Target, a bacterial anti-sigma factor antagonist: MDFKIEKSDGTARVVILESRIDVGNAERFKKILADCTKKGHYDVVVDLRNVEFMDSSGLGALVFGLREIKHRHGELKVSGLSKHVSSMFKVTRLDRIFKIV

Starting design, a 93-residue minibinder: PSPEIERVLKLARKLAKLAENGGSKEELKKALRELKKAAKELEPENSPAIQFFFAIFDELEEDDDDDDELRRELYENTAESIADEMEEALEDQ

Modelled complex:
């Protein structure tokens, strides 16, 4: 999974460079998010600006990342939701769980 | 009218109510397992809420840390989204 991390003042912006997050790469996505907490990043923004498609596996990986960061008393936000990804958040009611910036 | 859809709806409403009204951890896990079994028997073709529920089920059930607030929110949210889908399916006749 192609990604980059932009660090600023204790905030890590994880920019996903893939157009899709699905069953084929969701486990790698989980690992990327888990590694952020291991590196001491407690304020994380997952930037989905390039992601045009996300399925239940991708949404599950985001929930996993949220739980990992909240264990460390941190915060996980999401940004750059496409129309499709935004509709998936609404259908699963994850727009009530995640802070979208 | 599908009895499988009605059963999933009933179990989703039960889980949502337990999560909202402060059901015990054991009650929530039992209701979660009942809902999973019914949702599998339904074998839904296009149900984002049920597919998401399956994707996070193992994490919700096996989580033994003290993250009860988020877990309870997730139980309630996932149950309500499944109920929404089942209600739409029953009304679409």
């Amino acid at each position: 999974m192609d990604f980059k991390i932009e660090k600023s003042d204790g905030t890590a912006r994880v920019v996903i460079l893939e157009s899709r997050i699905d069953v084929g790469n969701a486990e790698r996505f989980k690992k990327i998010l888990a590694d952020c907490t291991k590196k001491g990043h407690y304020d994380v923004v997952v930037d989905l600006r390039n992601v045009e498609f996300m399925d239940s596996s991708g949404l599950g990986a985001l929930v996993f990342g949220l739980r990992e960061i909240k264990h460390r008393h941190g915060e996980l936000k999401v940004s750059g939701l496409s129309k499709h990804v935004s509709s998936m958040f609404k259908v699963t009611r994850l727009d009530r769980i995640f802070k979208i910036v | 009218p599908s009895p499988e859809i009605e059963r999933v709806l009933k179990l989703a409403r039960k889980l949502a109510k337990l999560a909202e009204n402060g059901g015990s951890k054991e009650e929530l896990k039992k209701a979660l397992r009942e809902l999973k079994k019914a949702a599998k028997e339904l074998e839904p073709e296009n149900s984002p809420a049920i597919q998401f529920f399956f994707a996070i089920f193992d994490e919700l059930e096996e989580d033994d840390d003290d993250d009860d607030e988020l877990r309870r929110e997730l139980y309630e949210n996932t149950a309500e989204s499944i109920a929404d889908e089942m209600e739409e399916a029953l009304e679409d006749q």

All structures and outcomes here were computed, and none was tested experimentally.

The binder lay against the target with helices 3 and 4. From helix 3, F52 sat among the target's hydrophobic L59, V63 and L94, with P48, A55 and E59 making further contacts. From helix 4, L70 and L74 leaned on the target helix spanning V63 to R67, while N77, E80, S81 and D84 surrounded the target's loop residue R93.

## Step 1: L70Y/S81Q

L70 had touched target L66 and R67, and S81 target T92 and R93. The pair underperformed the starting baseline badly in silico. Y70 traded R67 for K70, and Q81 hydrogen-bonded to the backbone of V91 and T92. Binder F52 and L74 both lost target V63, suggesting that the larger side chains disturbed the packing.

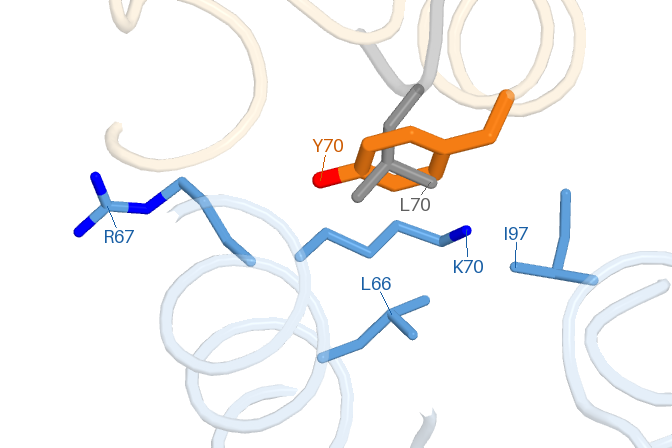
L70Y near target L66, R67 and K70, with the old side chain gray, the new one orange and target residues blue. The close-ups each come from a single predicted structure, whose polar contacts are dashed; the text goes by what most predictions agree on, which may be fewer bonds.

## Step 2: E59S/D63E/D65T

E59 had contacted target F64 and R67, while loop residues D63 and D65 made little or no contact. Computed binding was essentially unchanged, and the baseline stayed. S59 hydrogen-bonded to the backbone of target G60 and F64, perhaps compensating for the glutamate.

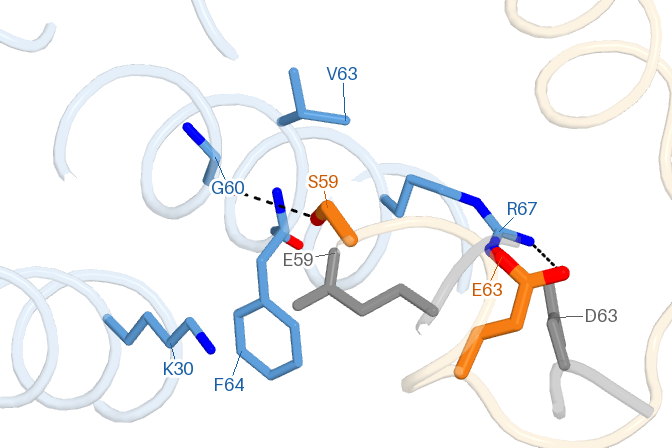
E59S and D63E with target G60, V63, F64 and R67.

## Step 3: F52W/E59Q

F52 had rested on target L59, V63, T92 and L94, and E59 on F64 and R67. The calculation disfavored the pair. Both replacements kept those partners and added target G60, so the contacts did not explain the drop.

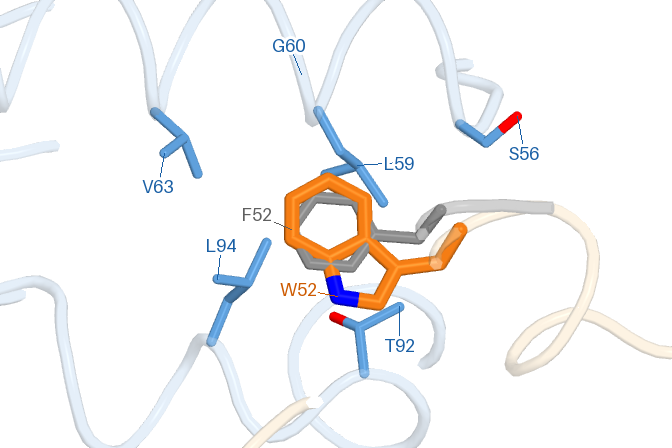
F52W among target L59, G60, V63, T92 and L94.

## Step 4: E80R/S81A

On helix 4, E80 had formed a salt bridge with target R93, and S81 had lain against T92 and R93. This variant outperformed the baseline in silico and replaced it. R80 still touched R93, without the bridge, and A81 kept serine's partners. Shedding a hydroxyl may have suited this snug spot, though neither mutation was tested alone.

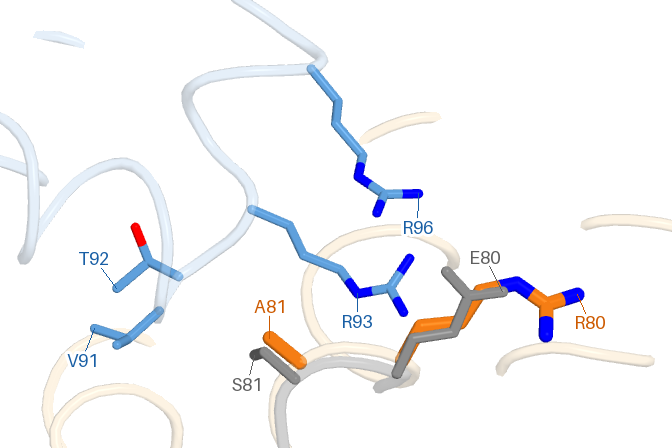
S81A and E80R beside target T92 and R93.

## Step 5: A55L/A81E

A55 had sat against target S56, and A81 against T92 and R93. Computed binding fell sharply. No reliable complex was predicted, possibly because one or both sites lacked room for a longer side chain.

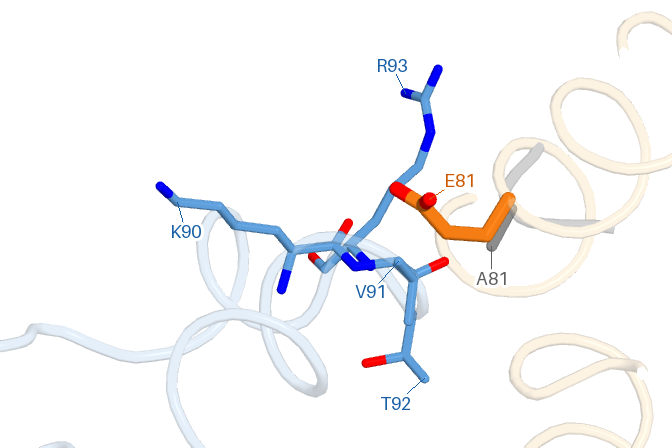
A81E overlaid on the earlier design's pose, near target V91, T92 and R93.

## Step 6: E59D/L74Y/D84W

E59 had touched target F64, L74 had touched V63 and R67, and D84 had paired with R93. The calculation strongly disfavored the combination. The binder's placement became uncertain; losing both a charge pair and a fitted leucine could have contributed.

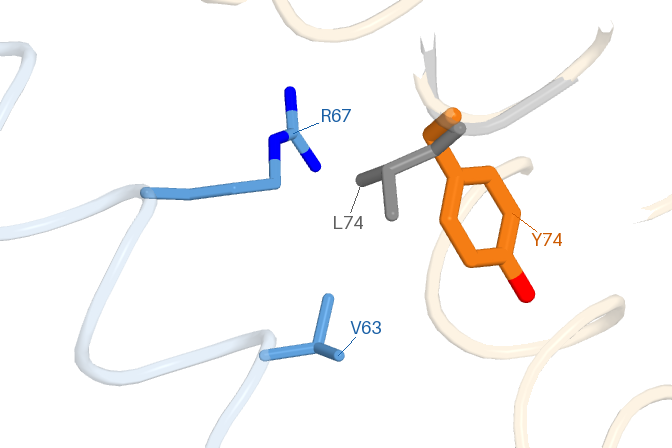
L74Y overlaid on the earlier design's pose, near target V63 and R67.

## Step 7: D64E/A81I

Loop residue D64 had no stable partner, whereas A81 lay on target T92 and R93. The variant fell far below the baseline in silico, with no trustworthy pose. Because the loop change was conservative, crowding by the branched isoleucine seemed the likelier cause.

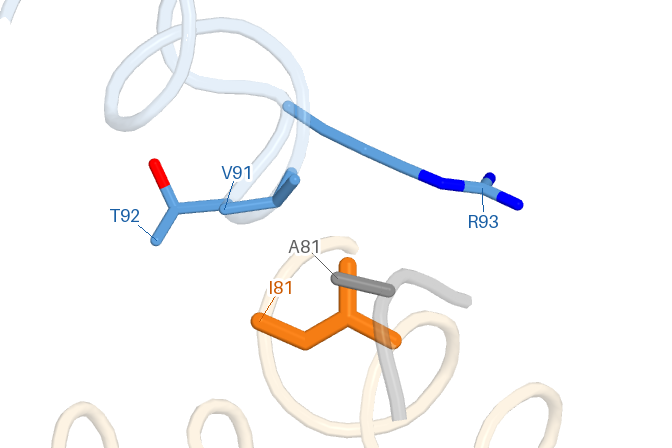
A81I with target V91, T92 and R93.

## Step 8: F52I/E73D/D84W

F52 had occupied the target's hydrophobic patch, E73 had touched I97, and D84 had paired with R93. Computed binding went down. I52 missed V63, the shorter D73 only grazed I97, and W84 merely brushed K90. Binder N77 also lost its hydrogen bonds to the target backbone, so weaker anchoring around R93 was a plausible cause.

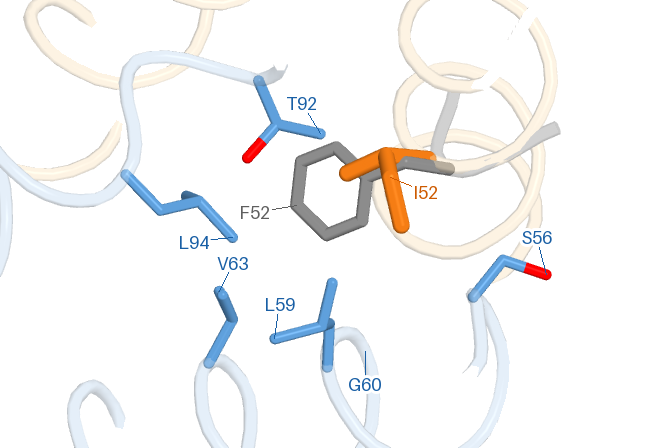
F52I among target S56, L59, V63, T92 and L94.

## Step 9: F52W/D68Q

F52 was again the residue on target L59, V63, T92 and L94, and D68 had formed a salt bridge with R67. The pair underperformed in silico. W52 added S56 and G60, but Q68 had no lasting partner and binder L74 left R67. The lost charge pair may have mattered; as in step 3, tryptophan's wider reach came with no net gain.

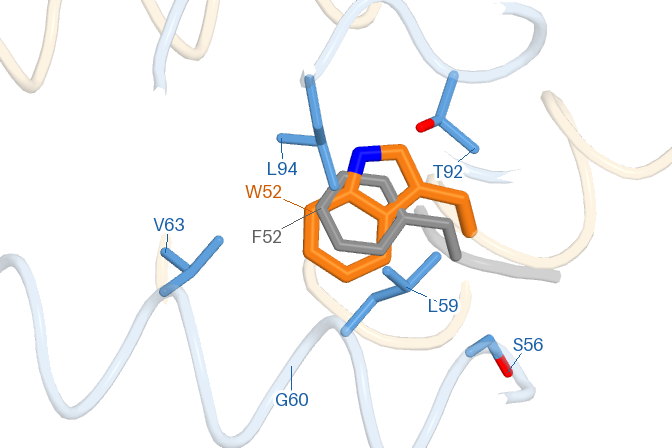
F52W with target S56, L59, G60, V63, T92 and L94.

## Step 10: P48W/L74V

P48 had contacted target M88 and V91, and L74 target V63 and R67. A large drop in computed binding followed. W48 found no stable partner, and V74 touched I97 instead. Binder F52 also slipped off V63 and L94, suggesting a loosened hydrophobic center.

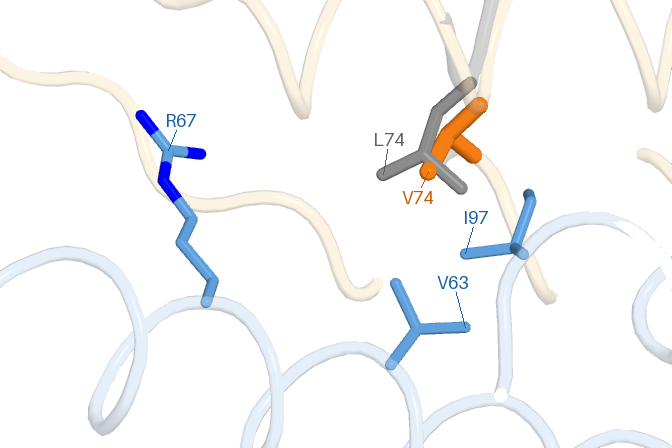
L74V with target V63, R67 and I97.

## Step 11: D64E/L70A/L74Y

D64 had been free of the target, while L70 covered target L66 and R67, and L74 covered V63 and R67. The variant was heavily disfavored by the calculation. Y74 kept leucine's partners, but A70 no longer reached the target. Lost hydrophobic cover probably hurt, though the tyrosine could not be cleared.

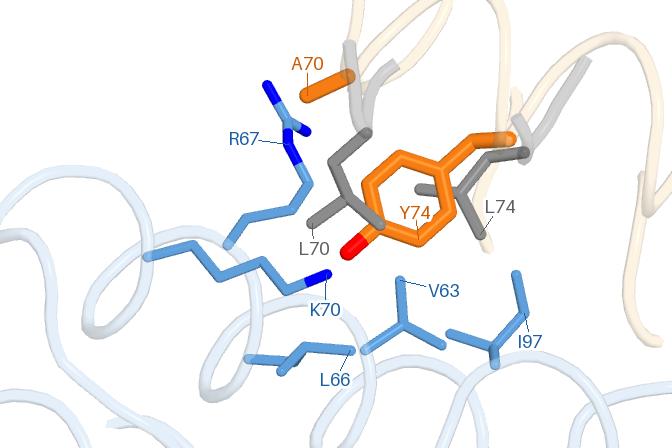
L74Y and L70A facing target V63, L66 and R67.

## Step 12: L70W/R71Y/R80Q

L70 had touched target L66 and R67, R71 had sat near the like-charged R67, and R80 had rested on R93. Computed binding declined. Y71 made no lasting contact, Q80 stayed on R93, and W70 exchanged L66 for V63 and K70. Binder L74 lost R67, so the bulky ring may have disturbed its neighbor, outweighing any relief of charge repulsion.

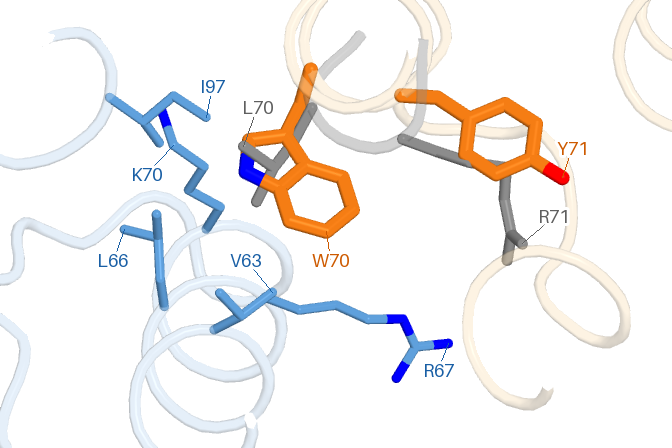
L70W and R71Y near target V63, L66, R67 and K70.

## Step 13: Q51N/A81N

Q51 had only skimmed target S56, and A81 had touched T92 and R93. In silico, this pair underperformed by a wide margin. N51 still skimmed S56, and N81 added a hydrogen bond to the V91 backbone, but binder P48 lost M88 and V91. Like every residue larger than serine tried at 81, asparagine may have wedged the surfaces apart.

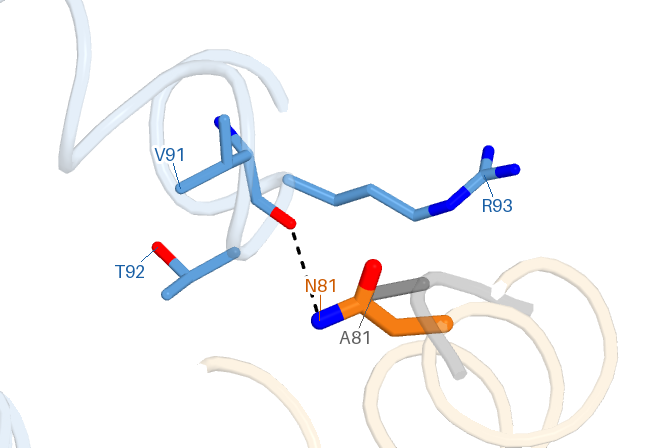
A81N against target V91, T92 and R93.

## Step 14: E59Y/L74N

E59 had lain on target F64, and L74 on V63 and R67. The calculation was strongly against this variant and gave no dependable pose. Polar asparagine probably suited V63 poorly, though tyrosine's bulk could also have interfered.

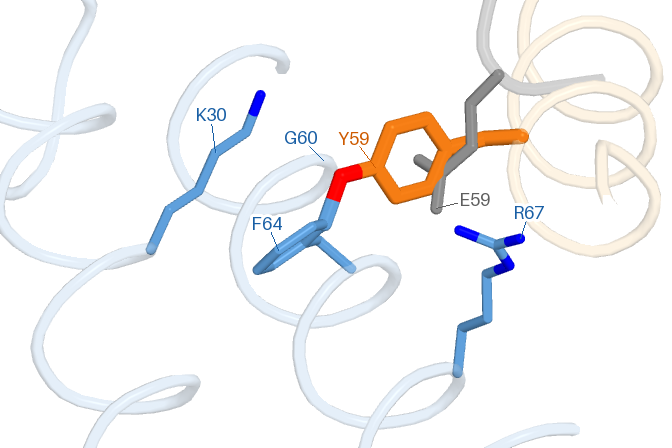
E59Y near target K30, G60, F64 and R67.

## Step 15: I5T/F52P/A55G

I5, in helix 1, had no target partner; F52 had covered the hydrophobic patch, and A55 had touched target S56. Computed binding went up, and this became the baseline. T5 stayed off the interface, P52 touched M88, and the G55 backbone hydrogen-bonded to S56. Binder F53 now met target V91 and T92, and I56 met L59, while P48 lost its partners. The smaller residues may have let helix 3 reseat, with neighbors taking over from F52, but no single mutation could be credited.

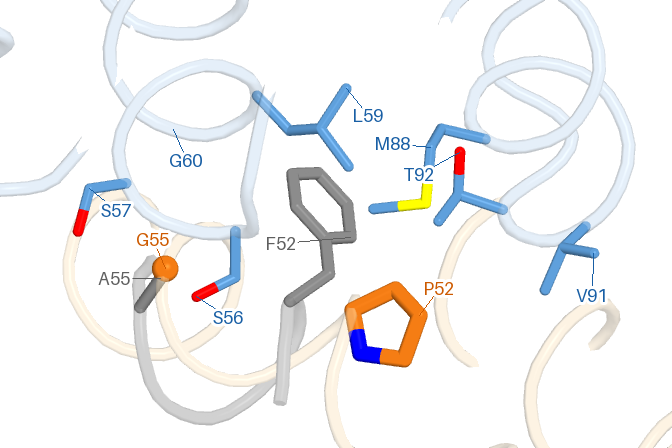
F52P and A55G near target S56, L59 and M88.

## Step 16: E6R/E73L/E85Q

E6 had no target contact, E73 touched target I97, and E85 touched V91. The variant ran about level in silico, and the baseline was retained. L73 and Q85 kept the same partners, suggesting that neither contact needed a charge. In the binder's loop, D63 replaced D64 in a salt bridge with target R67.

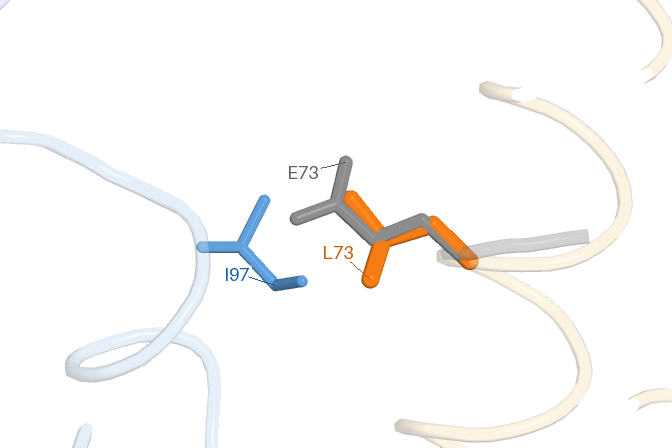
E73L beside target I97.

## The best design

The step 15 design was best overall. It carried I5T/F52P/A55G/E80R/S81A, and its computed binding was far above the start, with a confidently predicted interface.

Final sequence: PSPETERVLKLARKLAKLAENGGSKEELKKALRELKKAAKELEPENSPAIQPFFGIFDELEEDDDDDDELRRELYENTARAIADEMEEALEDQ

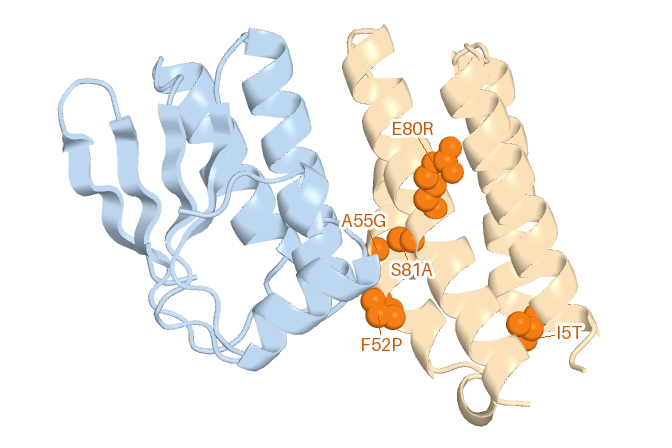
The final complex, with the target pale blue, the binder pale orange and side chains changed from the start as orange spheres.

## What this target wants

The predictions favor hydrophobic cover over the target's L59, V63, V91, T92 and L94, supplied by binder F53, I56 and L74. They favor leucine at binder positions 70 and 74, where every variant with a replacement fared worse, although always alongside other mutations. Small residues suit the close approaches: alanine at 81, against target T92 and R93, and glycine at 55 together with proline at 52.

Around that center, the favored design meets the target's arginines with acids: binder E59, D64 and D66 at R67, and D84 at R93. Binder N77 adds hydrogen bonds to the backbone of target T92 and R93. Not every acid appears essential, as variants without one at 59, 73, 80 or 85 held level or improved.

The predictions argue against anything larger than serine at 81, against added bulk at 48, 52 or 55, and against tryptophan in place of D84. Extra contacts or hydrogen bonds did not reliably raise computed binding, especially when neighboring packing was lost.